The target is a protein containing an RNA polymerase sigma-70 region 2 domain, and the sequence used may be only part of it: MAHHVKNKDLREEIIICKEQDKLTDKALDMFMVMAEKFSNKLTYVYPEDKEDCISFAVMDCYQYWRGYDPEKSQNAFAYYTQIIKNGFAKGWRRLYGNMPKSSKISISQHSIYNL

Its site is a largely helical surface where hydrophobic side chains lie among lysines and other polar groups, flanked by loops. The starting design is a helical minibinder of 68 residues: MTFEEWLEKNPELLGPGFKILSEIFGEENARLFLEEAYRPTDRDPESEEAKSYYAMFKFLILIEELRQ

Folding the sequences together gives this model.
Amino acid sequence: MAHHVKNKDLREEIIICKEQDKLTDKALDMFMVMAEKFSNKLTYVYPEDKEDCISFAVMDCYQYWRGYDPEKSQNAFAYYTQIIKNGFAKGWRRLYGNMPKSSKISISQHSIYNL
Amino acid sequence: MTFEEWLEKNPELLGPGFKILSEIFGEENARLFLEEAYRPTDRDPESEEAKSYYAMFKFLILIEELRQ
Repeated sequence: MAHHVKNKDLREEIIICKEQDKLTDKALDMFMVMAEKFSNKLTYVYPEDKEDCISFAVMDCYQYWRGYDPEKSQNAFAYYTQIIKNGFAKGWRRLYGNMPKSSKISISQHSIYNL
Repeated sequence: MTFEEWLEKNPELLGPGFKILSEIFGEENARLFLEEAYRPTDRDPESEEAKSYYAMFKFLILIEELRQ
């Protein structure tokens, strides 16, 4: 059985949330699942740092969830994964801000040919 | 041009960043992420919107390198 949050389910749940102007528990659980899966790709000095980054990312989803417009795009997954990635990038920087030069990747102009 | 035609002309999009995203969320979701990137990139690959999608892949590649 699939263990990934599906875009259709996420999109439909966010529509419900917008109708009531409040996140449902189901939407929050979907954010938690996505953040947890993302967290498994980072390496942490202390085990509590992982939970802090997950919480930071989910709190960002809680703060910015209304920004997804289901009439503009059918792709809720892309919207919320960007929030989650940005939350982890910020959390990682807060925890390990004195990292080597390679961790100072700036968001600069990028071509698709550098992917 | 269709999304599938775009991928055929730009096979590097299915590179390391896409592979990592697929491992995290599954290939179906990773393709949806690329599909959302398609129109902004086709319109203007230097736009901030297009860059935000590439920033995802660059971040994933960085953290994978740091893991190893």

Every structure and binding outcome here comes from computation, not experiment. Each round makes replacements in the incumbent, the best design so far, and only improvements are carried forward.

Round 1. F59V shrinks a residue in binder helix 4 that rests against the target's Phe38, Lys85 and Ala89. Is binding enhanced?

Prediction: No, greatly diminished. Val59 reaches only Lys85, probably because valine is too short to fill the ring's space. The starting design stays.

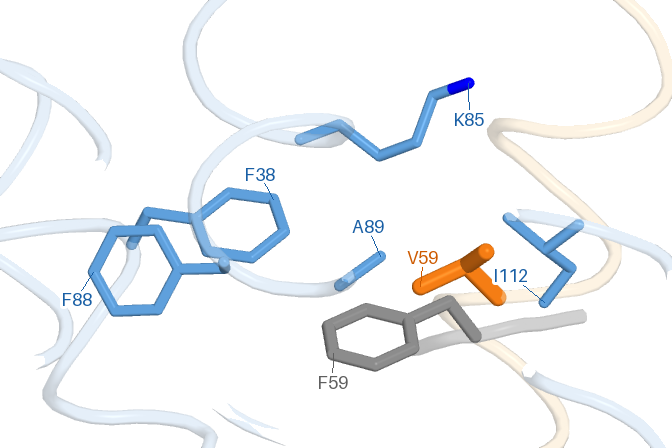
F59V near target Phe38, Lys85 and Ala89, with the old side chain gray, the new one orange and target residues blue. Only one of the repeated predictions is pictured each time, with dashes for its possible hydrogen bonds; some don't hold up in repeat predictions, and the text doesn't count them.

Round 2. G26N+F59L alters the same phenylalanine and a binder loop glycine that grazes the target's His4. True or false: this variant binds less tightly than the incumbent?

Prediction: True, it is expected to bind far less tightly. Asn26 leans on His4, while Leu59 keeps target Lys85 but loses Phe38 and Ala89. Lost aromatic packing may contribute, though this round cannot separate the replacements.

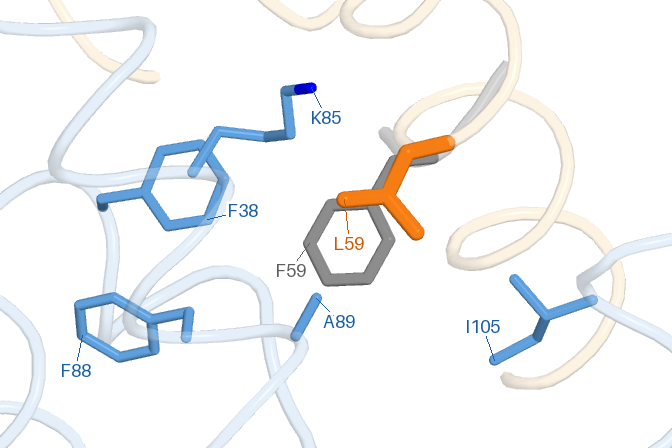
F59L with target Phe38, Lys85, Ala89 and Ile105.

Round 3. I63E puts a charge in helix 4, where isoleucine touches the target's Lys41 and Leu42. Would one anticipate poorer binding?

Prediction: Yes, weaker binding is anticipated. Glu63 retains Leu42 but loses Lys41, despite their opposite charges. Lysine has a long hydrocarbon stem, and nonpolar packing seems to suit this position better than an acid does.

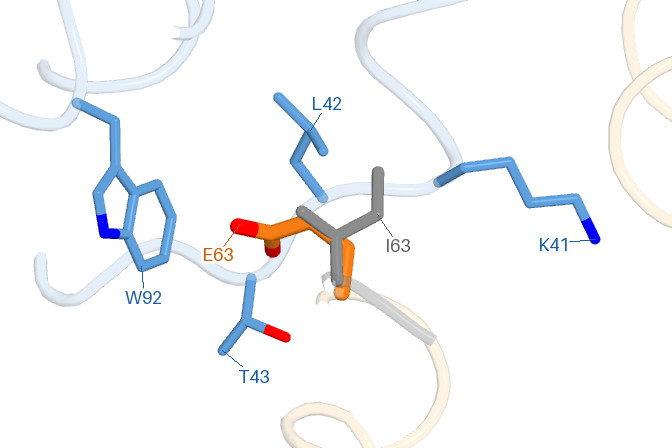
I63E beside target Lys41 and Leu42.

Round 4. Y54A+L62K changes two helix 4 residues: Tyr54 lies against the target's Ile112 and Leu115, and Leu62 has no lasting partner. Does the pair favour or disfavour binding?

Prediction: It does neither. The new residues make no steady target contact, and the binder shifts position. The tyrosine's packing appears dispensable in this combination, but the incumbent stays.

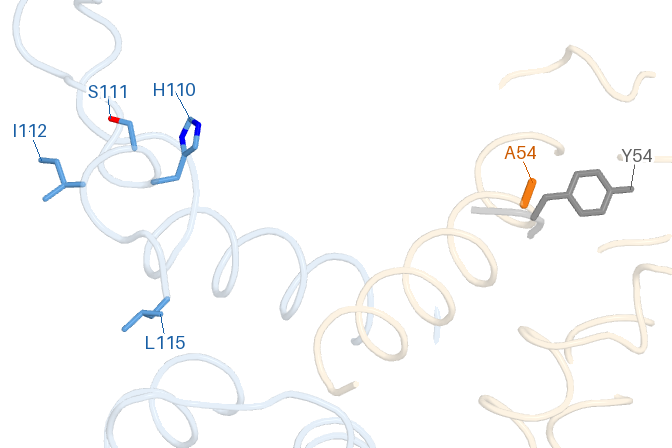
Y54A near target Ile112 and Leu115.

Round 5. I24A+L60Y shrinks Ile24 in helix 2, which meets the target's Lys37, Phe38 and Lys41, and enlarges Leu60 in helix 4, which also meets Phe38. Is binding weaker or stronger?

Prediction: Much weaker. The binder cannot be placed reliably, so its new contacts are unknown. Alanine may leave a cavity beside Phe38, tyrosine may crowd it, or both.

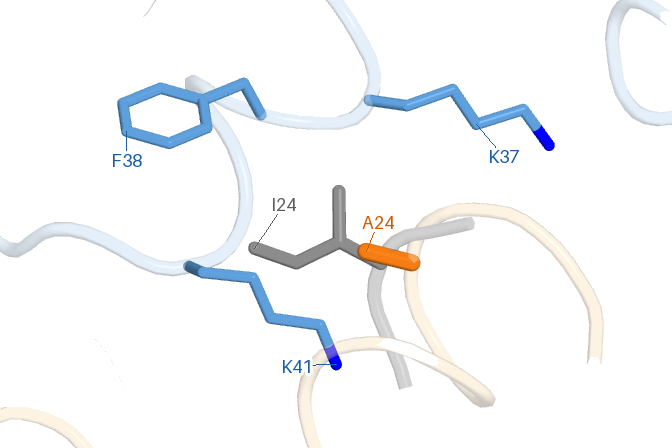
I24A with target Lys37, Phe38 and Lys41.

Round 6. E36R reverses a charge in helix 3, where glutamate hydrogen bonds to the target's Ser73 and sits against Asn75 and Ala78. Does this tighten or loosen the modelled complex?

Prediction: It loosens the complex greatly, leaving no trustworthy arrangement. A plausible reason is that arginine's side chain is longer and cannot take over as a hydrogen bond acceptor.

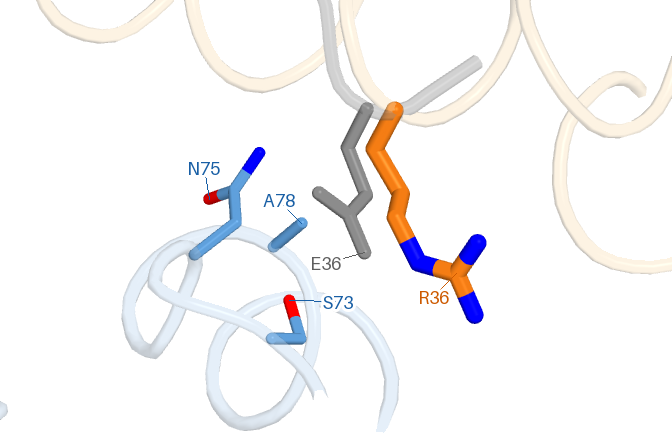
E36R with target Ser73, Asn75 and Ala78.

Round 7. L13V+Y53H alters two marginal contacts: the binder's loop residue Leu13 brushes target Ile112 and Leu115, and Tyr53 in helix 4 skims target Gln82. Is binding enhanced?

Prediction: No, diminished. His53 gains a hydrogen bond to Gln82, while Val13 has no steady partner. The contacts do not readily explain the decline, but an added hydrogen bond evidently guarantees no gain.

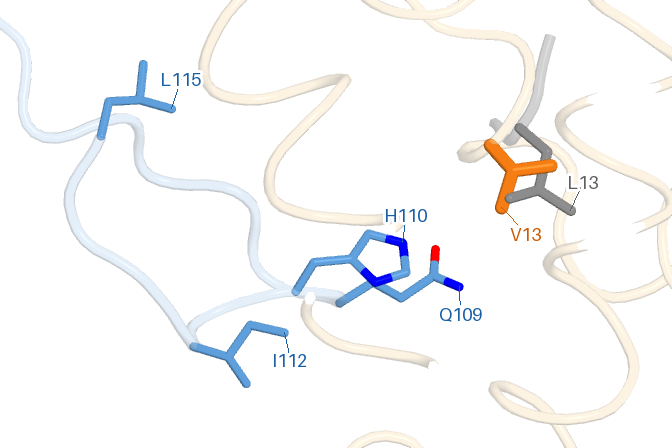
L13V near target Ile112 and Leu115.

Round 8. F59L alone removes the binder ring lying against the target's Phe38, Lys85 and Ala89. True or false: the variant binds less tightly than the incumbent?

Prediction: True, computed binding is weaker. Like valine, leucine holds only Lys85, suggesting that this position needs a ring's reach as well as hydrophobicity. The larger loss in round 2 implies that G26N added a cost there.

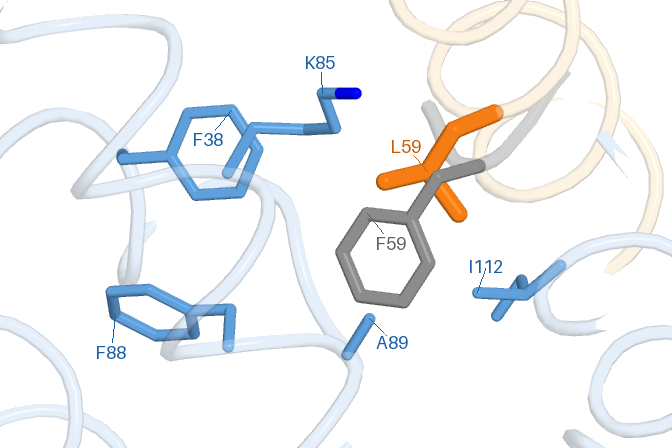
F59L beside target Phe38, Lys85, Ala89 and Ile112.

Round 9. E23W+Y54L replaces Glu23 in helix 2, which forms a salt bridge with target Lys41, and the binder tyrosine touching target Ile112 and Leu115. Would one anticipate poorer binding?

Prediction: Yes, weaker binding is anticipated. Trp23 lies against Lys41 without pairing its charge, Leu54 only grazes Leu115, and the binder shifts. Since round 4 tolerates losing Tyr54, the missing salt bridge is the likelier cause, though it is not isolated.

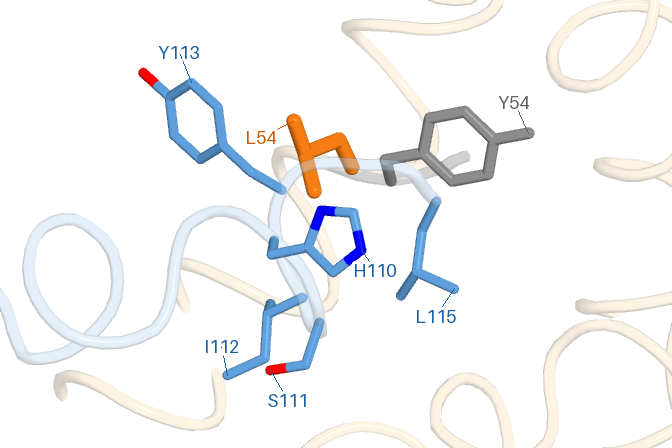
Y54L near target Ile112, Tyr113 and Leu115.

Round 10. I24T+E46F changes the binder isoleucine that meets target Lys37, Phe38 and Lys41, and a loop glutamate that scarcely reaches target Gln109. Is binding favoured or disfavoured?

Prediction: Neither, so the starting design remains the incumbent. Thr24 keeps both lysines but loses Phe38, and Phe46 finds no lasting partner. Threonine branches as isoleucine does and may preserve enough of its shape.

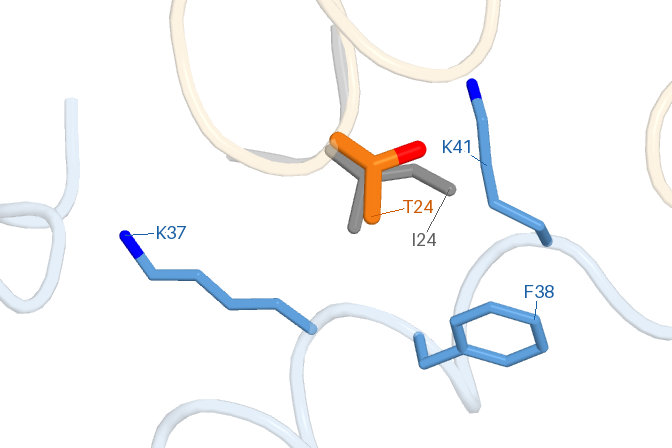
I24T with target Lys37, Phe38 and Lys41.

Round 11. F25Y+M56T alters helices 2 and 4. The binder's Phe25 nestles among target Met34, Phe38, Phe77 and Thr81, its backbone hydrogen bonding to His4, while binder Met56 touches target Phe38, Thr81 and Lys85. Is binding weaker or stronger?

Prediction: Stronger, and this becomes the incumbent. Tyr25 adds a hydrogen bond to the backbone of Met34 and trades Thr81 for target Lys37. Thr56 keeps Lys85 and hydrogen bonds to target Gln82. Elsewhere, the binder's Trp6, Asn10 and Leu13 gather against target Tyr113, though its Ile20 and Tyr54 lose contacts. Hydroxyls that find partners may explain the gain, but neither replacement can be credited alone.

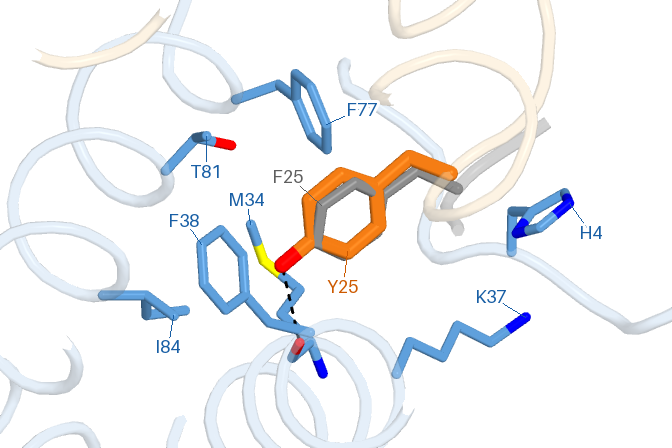
F25Y among target His4, Met34, Lys37, Phe38 and Phe77.

Round 12. F59Y adds a hydroxyl to the binder ring now surrounded by target Phe38, Lys85, Phe88 and Ala89. Does it tighten or loosen the modelled complex?

Prediction: It tightens the complex and is kept. Tyr59 gives up Phe88, retains the others and reaches target Met99. The binder's Leu62 and Ile63 also meet Met99, and its Lys58 meets target Ile105, while some contact with target Tyr113 fades. Tyrosine seems to preserve the packing that valine and leucine lose while engaging a neighbouring target loop.

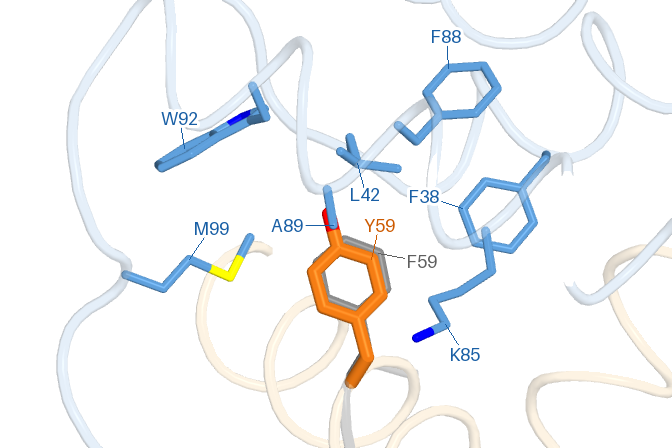
F59Y among target Phe38, Lys85, Ala89 and Met99.

Round 13. D42Q+L66M changes Asp42 in helix 3, which has no steady target contact, and Leu66 in helix 4, which touches target Met99 and Pro100. Is binding enhanced?

Prediction: Yes, enhanced, and both replacements are carried forward. Met66 keeps Met99 and exchanges Pro100 for target Trp92, while Gln42 remains unengaged. Flexible methionine fitting against an aromatic ring is a plausible cause, although removing the aspartate's charge could also help.

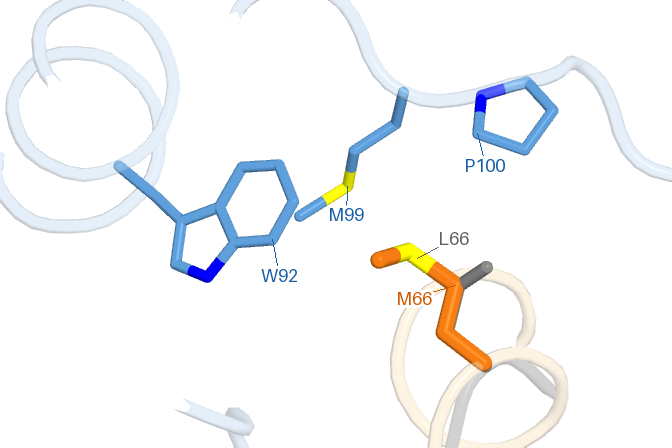
L66M beside target Trp92, Met99 and Pro100.

Round 14. L62Q+R67L alters helix 4, where Leu62 now touches target Met99 and Ser102, and Arg67 lies against target Thr43 and the similarly charged Lys41. True or false: the variant binds less tightly than the incumbent?

Prediction: True, modelled binding is far weaker. Gln62 has no lasting partner, Leu67 keeps only Thr43, and binder Ile63 loses Lys41. Lost packing apparently outweighs any relief of charge repulsion. Unlike in round 4, Leu62 has contacts to lose, but either replacement could be responsible.

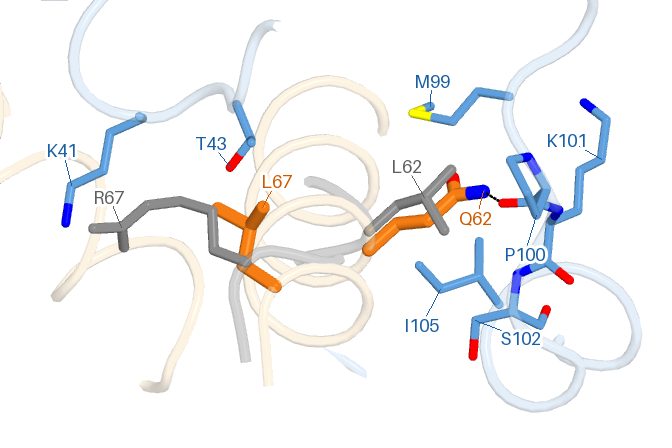
L62Q+R67L with target Lys41, Thr43, Met99 and Ser102.

Round 15. E36R+S52E replaces the binder glutamate bonded to target Ser73 and a helix 4 serine whose backbone and side chain both hydrogen bond to target Gln82. Would one anticipate poorer binding?

Prediction: Yes, much weaker binding is anticipated, and no dependable placement emerges. Round 6 suggests that E36R could suffice for this, so the effect of S52E remains unknown.

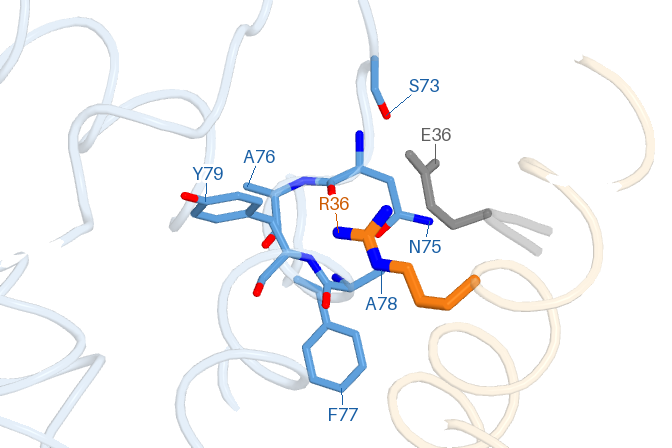
E36R near target Ser73, Asn75 and Ala78, with the variant laid onto the earlier design's pose.

Round 16. E64K reverses the charge of a helix 4 glutamate that forms a salt bridge with target Lys41. Does it favour or disfavour binding?

Prediction: It disfavours binding. Lys64 makes no steady contact, and the binder's Arg67 stops resting on target Lys41 and Thr43. The acid probably both holds Lys41 and offsets the positive charge of Arg67 nearby.

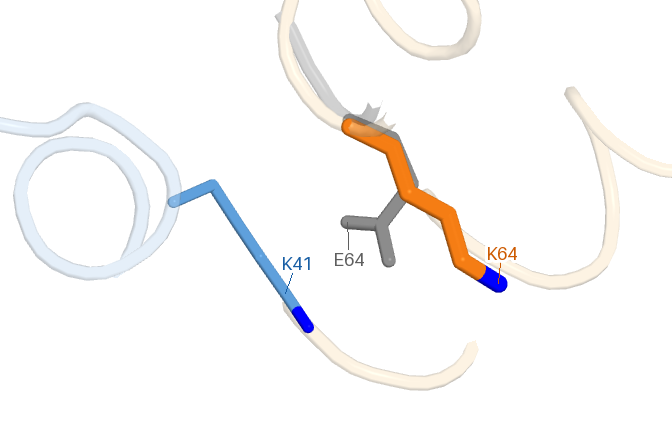
E64K beside target Lys41.

Round 17. L13M+Y25E changes the binder loop leucine now touching target Tyr113, and the tyrosine that hydrogen bonds to target His4 and Met34 while lying among Met34, Lys37, Phe38 and Phe77. Is binding weaker or stronger?

Prediction: Much weaker. Met13 moves to target Leu115, and Glu25 keeps only Phe77 and the backbone bond to His4. Swapping a ring for a charge in a largely hydrophobic pocket is the likely cost, though L13M may contribute.

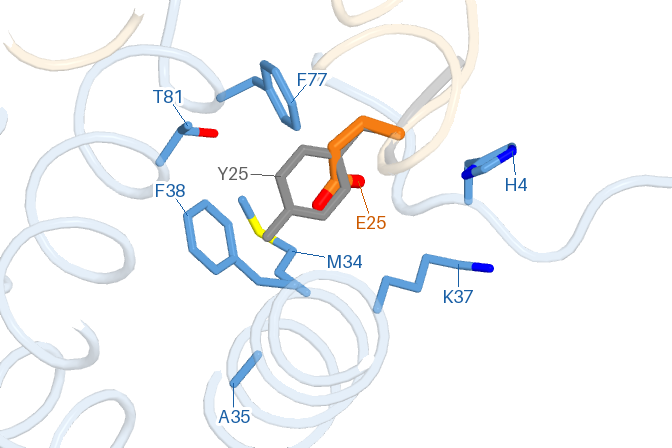
Y25E among target His4, Met34, Phe38 and Phe77.

The best design overall is the incumbent from round 13, carrying F25Y+D42Q+M56T+F59Y+L66M. It has a confidently modelled interface and is predicted to bind far better than the start. Its sequence is: MTFEEWLEKNPELLGPGFKILSEIYGEENARLFLEEAYRPTQRDPESEEAKSYYATFKYLILIEEMRQ

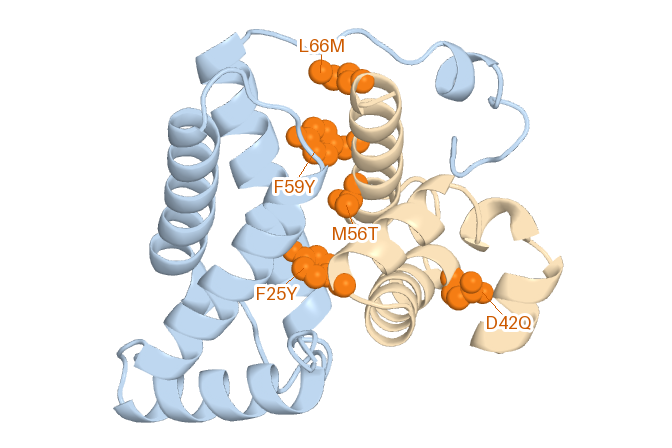
The final complex, with the target pale blue, the binder pale orange and side chains that differ from the start as orange spheres.

The predictions favour a binder that surrounds the target's Phe38 with aromatic and nonpolar side chains. Tyrosine is the best residue tried at binder position 59. Tyrosine at 25 and threonine at 56, tested together, combine packing with hydrogen bonds. Hydrophobic residues at 62, 63 and 66 extend the interface over target Met99, with methionine at 66 also reaching target Trp92.

Around this core, they favour matched polar groups: binder Glu36 facing target Ser73, and binder Glu23 and Glu64 pairing with target Lys41. Positions 24 and 54 tolerate smaller residues in some combinations only. The changes to avoid are smaller aliphatic residues at 59, acids at 63 and probably 25, charge reversal at 36 or 64, and the pairs I24A+L60Y and L62Q+R67L.